# Nanobody variants against UPF0235 protein FD136_1592

The target is UPF0235 protein FD136_1592 from Bacteroidota, possibly a single domain of it. Its site spans several strands, a loop and nearby helical residues.

Target sequence: MESFYSWDDDVLVLNILGTPGAKLNKIGKVKGNQLKVSVTAQPTDGKATDHMIAFLATQFKVAQKDIELVFGQFSIHKQLRIKNPSKLPAGITRK

Starting nanobody (VHH): QVQLQESGGGLVQPGGSLRLSCAASGYTFSKSTMNWVRQAPGEGREWVSGINGDASLIYYADSVKGRFTIARDNVKNTLYLLMDSLKSDDTAVYYCAREVYDSEYGKPIAYWGQGTQVTVSS

The predicted pose of the binder on its target:
Amino acid sequence: MESFYSWDDDVLVLNILGTPGAKLNKIGKVKGNQLKVSVTAQPTDGKATDHMIAFLATQFKVAQKDIELVFGQFSIHKQLRIKNPSKLPAGITRK
Amino acid sequence: QVQLQESGGGLVQPGGSLRLSCAASGYTFSKSTMNWVRQAPGEGREWVSGINGDASLIYYADSVKGRFTIARDNVKNTLYLLMDSLKSDDTAVYYCAREVYDSEYGKPIAYWGQGTQVTVSS
Repeated sequence: MESFYSWDDDVLVLNILGTPGAKLNKIGKVKGNQLKVSVTAQPTDGKATDHMIAFLATQFKVAQKDIELVFGQFSIHKQLRIKNPSKLPAGITRK
Repeated sequence: QVQLQESGGGLVQPGGSLRLSCAASGYTFSKSTMNWVRQAPGEGREWVSGINGDASLIYYADSVKGRFTIARDNVKNTLYLLMDSLKSDDTAVYYCAREVYDSEYGKPIAYWGQGTQVTVSS
């Protein structure tokens, strides 16, 4: 786990460091093996993860159901699986 | 039926060690992300550590990093927390939790064990 992303066939595996309660939704810079992602949803109302998934669905041009949260319901460290994204922000390239 | 049962808690002196276990049944343990979450008296729940299904992704809260080790045995369907260098601040009920996220409904779902008490006192 030394890159912030990898590919499992057509599935993008993405490591995220989340920032809930931010002023805007944003894909930020890479920090170590994680991509920084901020969302405006508050951290304590249980909606921040769902809001982040919705935001990322727009950025990767997939339906929300194509994103699986593998890790991170309880923490800002998240791992997502994104099925067959048609747009690749943050300098991500296909294998 | 998802069932999670923690064990291994007890009374220990500062600087001591404990190993917590969580026996899991009723779901495909090897494909599920598992967590340890603790709750001290009068406080909210605090996430401690998490591990994905194949143990390729492990994270710790800053307060326990370097002292605690999370592990899983996917043959025995058991989650572990190895706690070293225990401090009085680690006193809490420790819960094993299975996380499930259903993006269609927009709500996280968690299944909790009943907890095991860890007490660190001099």

Every structure and binding outcome here is computed, and none is measured. Numbering is sequential along each chain, not an antibody scheme.

The site centres on target residues I67 to H77. Initially, binder T33, W47, L57, Y59 and E99 surround target F71, while binder N35, W47, A97, A110 and W112 meet target F74. Each mutant is built on the running best, beginning with this nanobody. Residues belong to the binder unless marked as the target's.

## S103Y + I109H

If built, would S103Y + I109H bind better than the start? Most likely, by prediction, and it becomes the running best. In CDR3, S103 only grazes target K65, whereas tyrosine lies against target E68 and hydrogen-bonds to it. Position 109 brushes target Q73 either way. Neither change is tested alone.

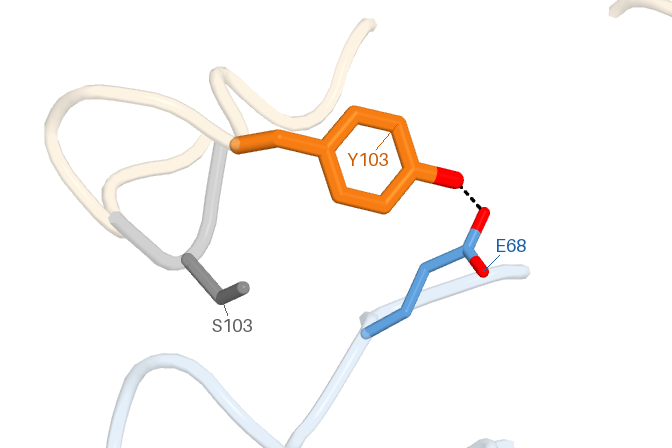
S103Y beside target E68, with the old binder laid onto the new pose (old side chain gray, new orange, target blue). Dashes in these pictures mark polar contacts in a single prediction; the text counts only contacts that most of the models share.

## G50P + N52D

Is predicted binding worse or better with G50P + N52D? Far worse. Both original CDR2 residues only skim target F71, and the mutant has no reliable placement. Proline may strain the backbone, or aspartate's charge may suit the aromatic neighbourhood poorly.

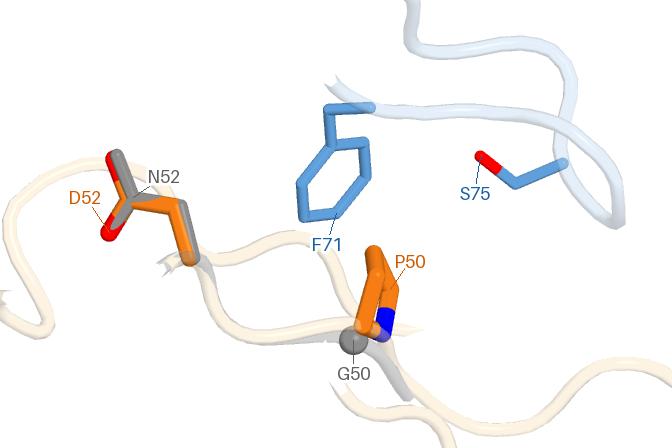
G50P + N52D laid onto the earlier pose, with target F71 and S75.

## Y103S + P108N

Would Y103S + P108N leave binding unaffected? Essentially yes, as modelled, so the running best stays. Serine trades target E68 for packing and a backbone hydrogen bond at target K65, which may compensate. N108 keeps target Q73 but loses L69.

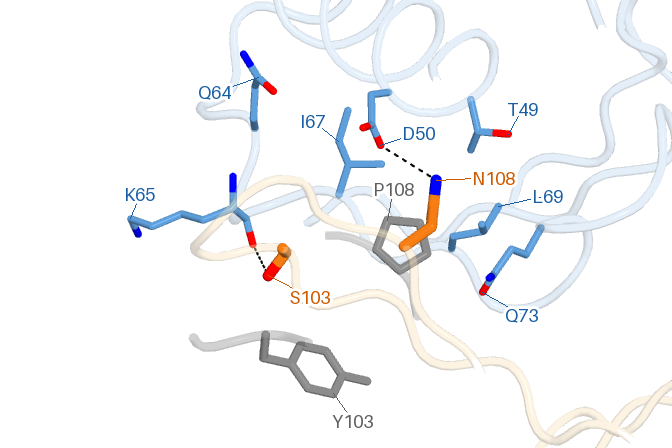
Y103S + P108N with target K65, L69 and Q73.

## N52T + Y59F

Would N52T + Y59F beat the running best? Probably not; its predicted binding falls short. T52 and L57 gain contact with target F71. F59 still meets target F71 and H77 but, lacking a hydroxyl, loses the hydrogen bond and packing with target Q34, a plausible cost.

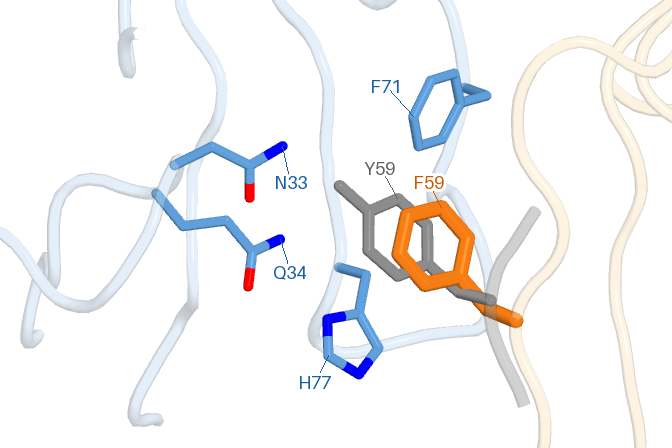
Y59F with target Q34, F71 and H77.

## Y101L + Y103T

Is modelled binding worse or better with Y101L + Y103T? Worse. Y101 hydrogen-bonds to the target's I67 backbone and covers its E68 and L69; leucine touches target V70 instead. T103 loses target E68. Both smaller side chains may lack the reach to cover this strand.

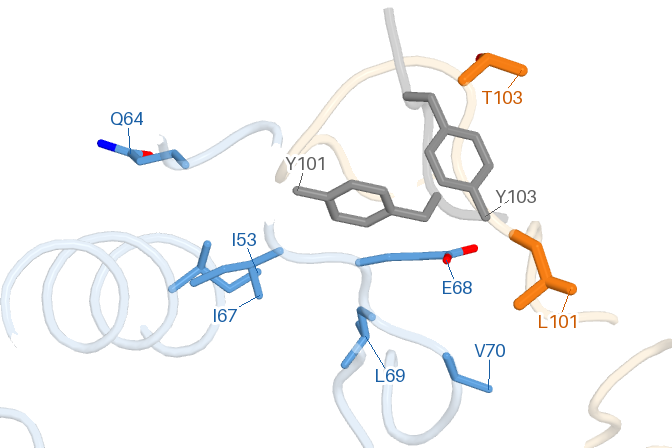
Y101L + Y103T with target I67, E68, L69 and V70.

## Y59T + Y101L

Is binding unaffected by Y59T + Y101L? No, it is predicted to drop sharply. No dependable complex emerges. Removing both rings may loosen two patches at once: target Q34, F71 and H77, and target I67 to L69.

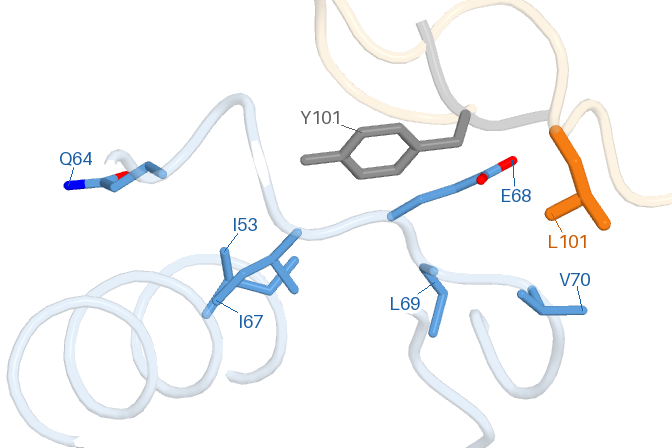
Y101L with target I67, E68 and L69.

## N52D + E99D

Would N52D + E99D outbind the running best? Probably not; it is predicted to fall far short, with no trustworthy pose. E99 in CDR3 hydrogen-bonds to the backbone of target G72 and Q73, which the shorter aspartate may not reach. N52D, near target F71, could also contribute.

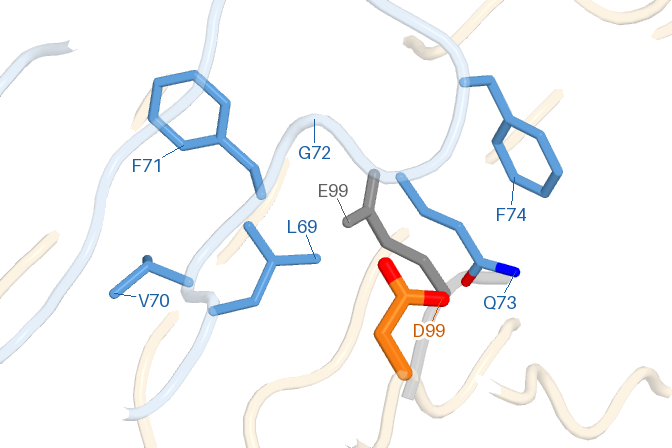
E99D with target F71, G72, Q73 and F74.

## L57I + Y101S

Does L57I + Y101S weaken or strengthen predicted binding? It weakens it greatly, leaving the pose uncertain. Serine probably cannot replace the ring over target E68 and L69, and isoleucine's branching may disturb the CDR2 contact with target Q79.

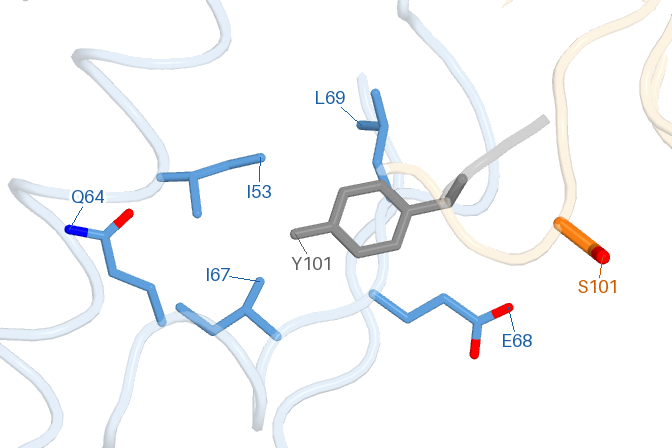
Y101S laid onto the earlier pose, with target I67, E68 and L69.

## Y59W

Would Y59W leave binding as it is? No, computed binding falls steeply, and no convincing pose remains. Tyrosine fits against target Q34, F71 and H77. Tryptophan lacks its hydroxyl and is probably too bulky there.

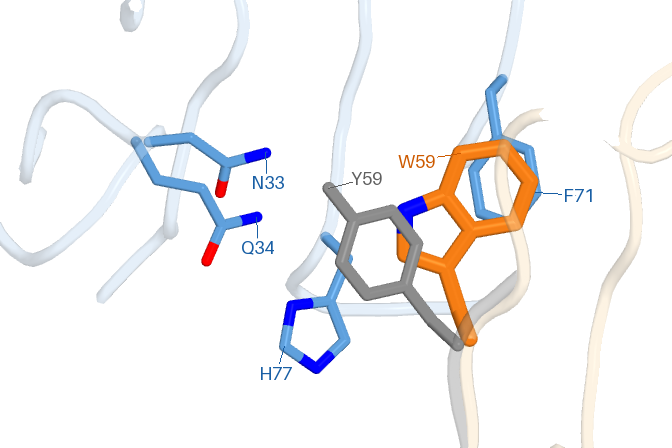
Y59W laid onto the earlier pose, with target Q34, F71 and H77.

## Y103P + Y105D

If made, would Y103P + Y105D beat the running best? Probably not; they are predicted to be even, and the pair is set aside. Proline loses the hydrogen bond but touches target K65 and E68, perhaps enough to substitute. Position 105 makes no lasting contact in either form.

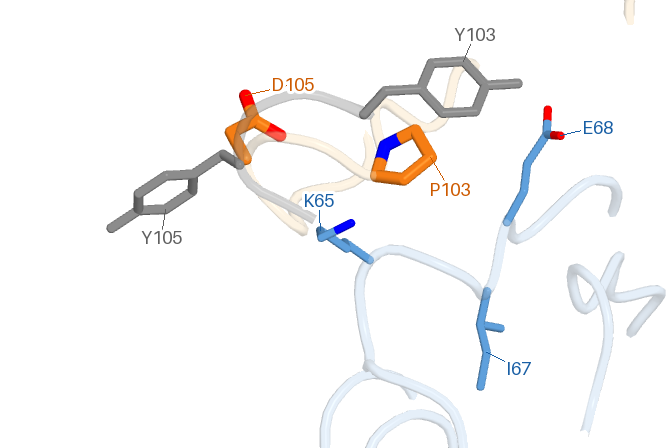
Y103P + Y105D with target K65, I67 and E68.

## T33R + I51Y

Is expected binding worse or better with T33R + I51Y? Far worse, without a credible pose. T33 in CDR1 hydrogen-bonds to the target's V70 backbone and rests on its F71, which binder I51 hardly reaches. Either larger replacement could crowd this close approach.

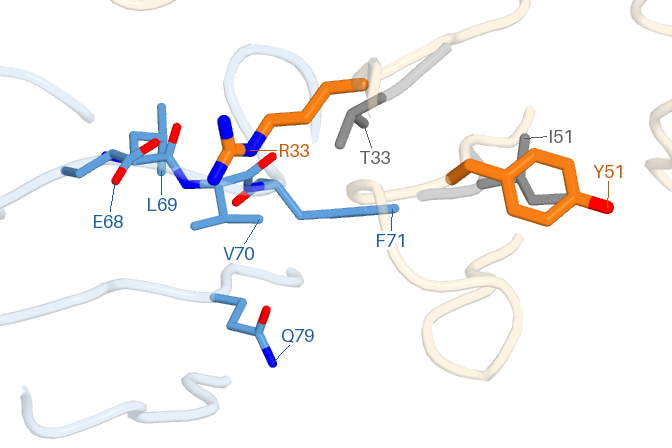
T33R + I51Y laid onto the earlier pose, with target V70 and F71.

## Y101F

Is it true that Y101F leaves binding unaffected? Yes, essentially, in the prediction, so tyrosine stays. Phenylalanine gives up the backbone hydrogen bond yet lies against target I67, E68 and L69. The ring apparently matters more than the hydroxyl.

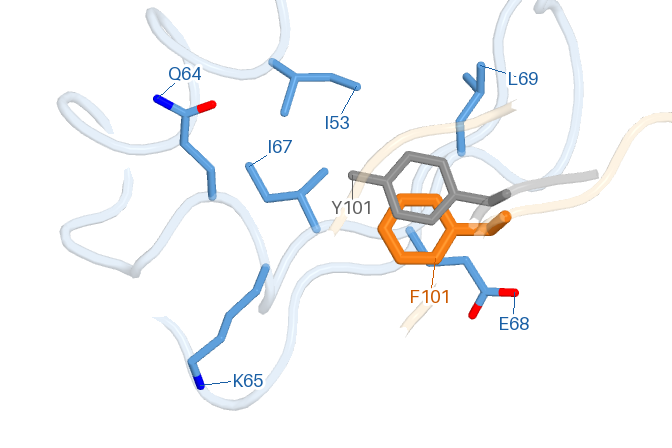
Y101F with target I67, E68 and L69.

## Y103R + A110G

Would Y103R + A110G surpass the running best? Probably not; modelled binding is weaker. Arginine leaves target E68, despite their opposite charges, and hydrogen-bonds to the backbone of target Q64 and I67. Glycine removes the methyl group touching target F74. Either loss could matter.

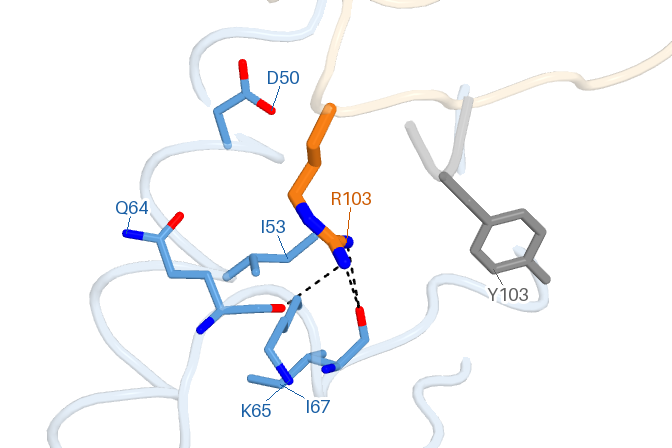
Y103R with target Q64 and I67, the old binder laid onto the new pose.

## I51F + E99L

Is predicted binding worse or better with I51F + E99L? Much worse, with no reliable arrangement. Leucine's side chain cannot make glutamate's hydrogen bonds to target G72 and Q73. Added bulk at 51, near target F71, may contribute.

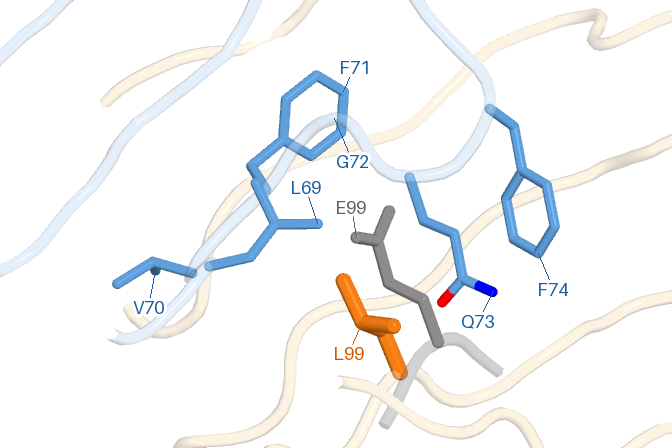
E99L with target F71, G72, Q73 and F74.

## Y101W

Would Y101W leave binding unchanged? No, predicted binding rises, making this the running best. Tryptophan loses the hydrogen bond to target I67 but keeps target E68 and L69 and reaches target I53. Its broader ring plausibly covers this hydrophobic patch better. Binder L57 also regains target F71.

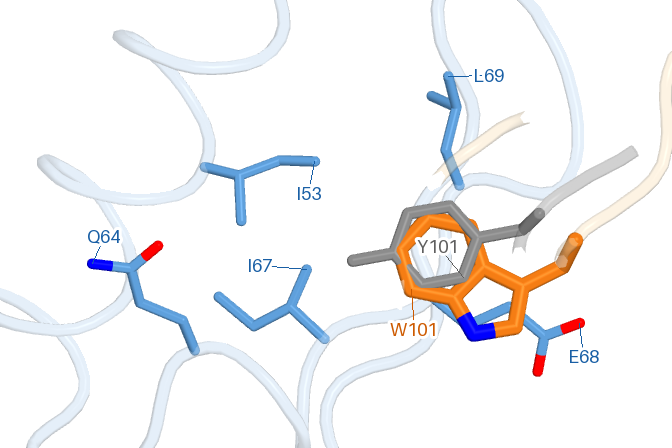
Y101W with target I53, E68 and L69.

## N52Y + H109L

If built, would N52Y + H109L beat the running best? Probably not; it is expected to bind less well. Both positions have little contact beforehand. Y52 now meets target V70, and the L109 backbone hydrogen-bonds to target Q73. These gains do not explain the decline.

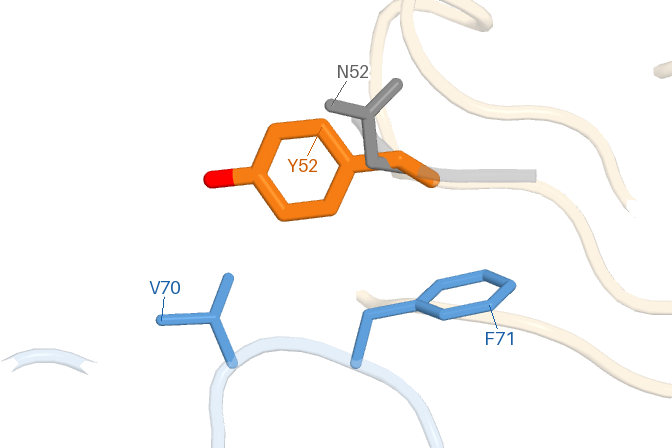
N52Y with target V70 and F71.

## L57W

Is computed binding worse or better with L57W? Worse. Tryptophan keeps target Q79 but exchanges target F71 for V70. Binder T33 loses its hydrogen bond to target V70, and binder Y59 its packing against target Q34, suggesting that the large ring displaces its neighbours.

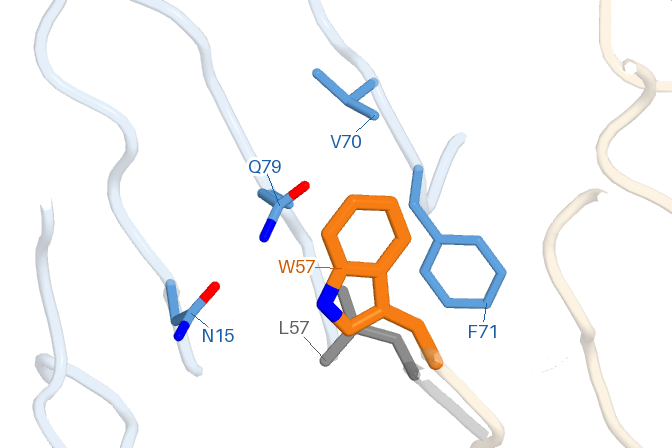
L57W with target V70, F71 and Q79.

## G106Y + H109I

Is binding unaffected by G106Y + H109I? No, it is predicted to rise, and both changes are kept. Tyrosine reaches target K65, where glycine has no stable contact. Restoring isoleucine at 109 brings a hydrogen bond from its backbone to target Q73. Either could supply the gain.

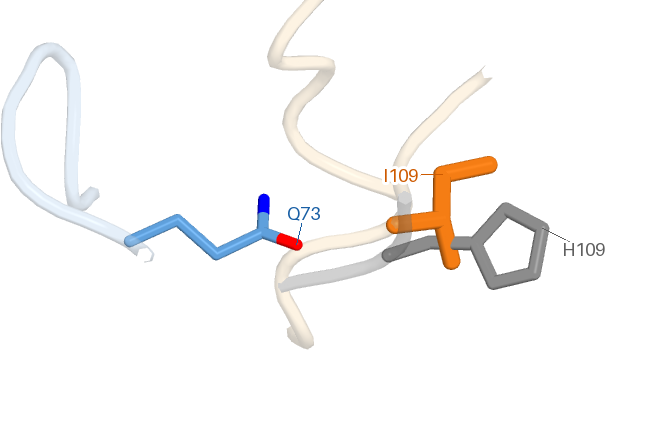
H109I with target Q73.

## A110N

Would A110N outbind the running best? Probably not; the prediction puts it behind. Asparagine keeps target F74 and adds packing and a hydrogen bond with target Q73. Contacts alone do not explain this, though burying an amide beside the ring may be costly.

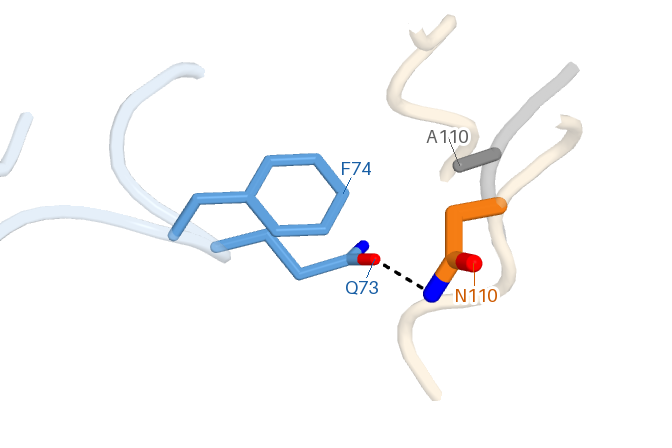
A110N with target Q73 and F74.

## The resulting design and its target

The overall best carries Y101W + S103Y + G106Y, with I109 restored. It is predicted to bind far better than the start, and its modelled interface is moderately confident.

Final sequence: QVQLQESGGGLVQPGGSLRLSCAASGYTFSKSTMNWVRQAPGEGREWVSGINGDASLIYYADSVKGRFTIARDNVKNTLYLLMDSLKSDDTAVYYCAREVWDYEYYKPIAYWGQGTQVTVSS

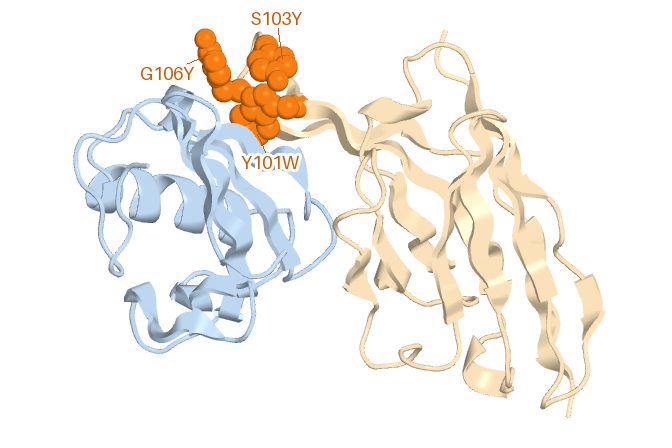
The final complex, target pale blue and binder pale orange, with Y101W + S103Y + G106Y as orange spheres.

The predictions favor a binder that encloses the target's two phenylalanines. Around target F71, they prefer compact T33, Y59 with its hydroxyl bonded to target Q34, and E99, long enough to reach the loop backbone. Target F74 sits among binder N35, V37, W47, A97, W112 and the small, nonpolar A110.

They also favor an aromatic ring at 101, with tryptophan best over target I53, E68 and L69. Tyrosines at 103 and 106 extend the interface to target E68 and K65, although 103 appears more tolerant.

They disfavor tryptophan at 57 or 59 and asparagine at 110. Less certainly, since these changes come in pairs, they argue against replacing N52 or E99, enlarging T33 or I51, placing proline at 50, or removing the ring at 101.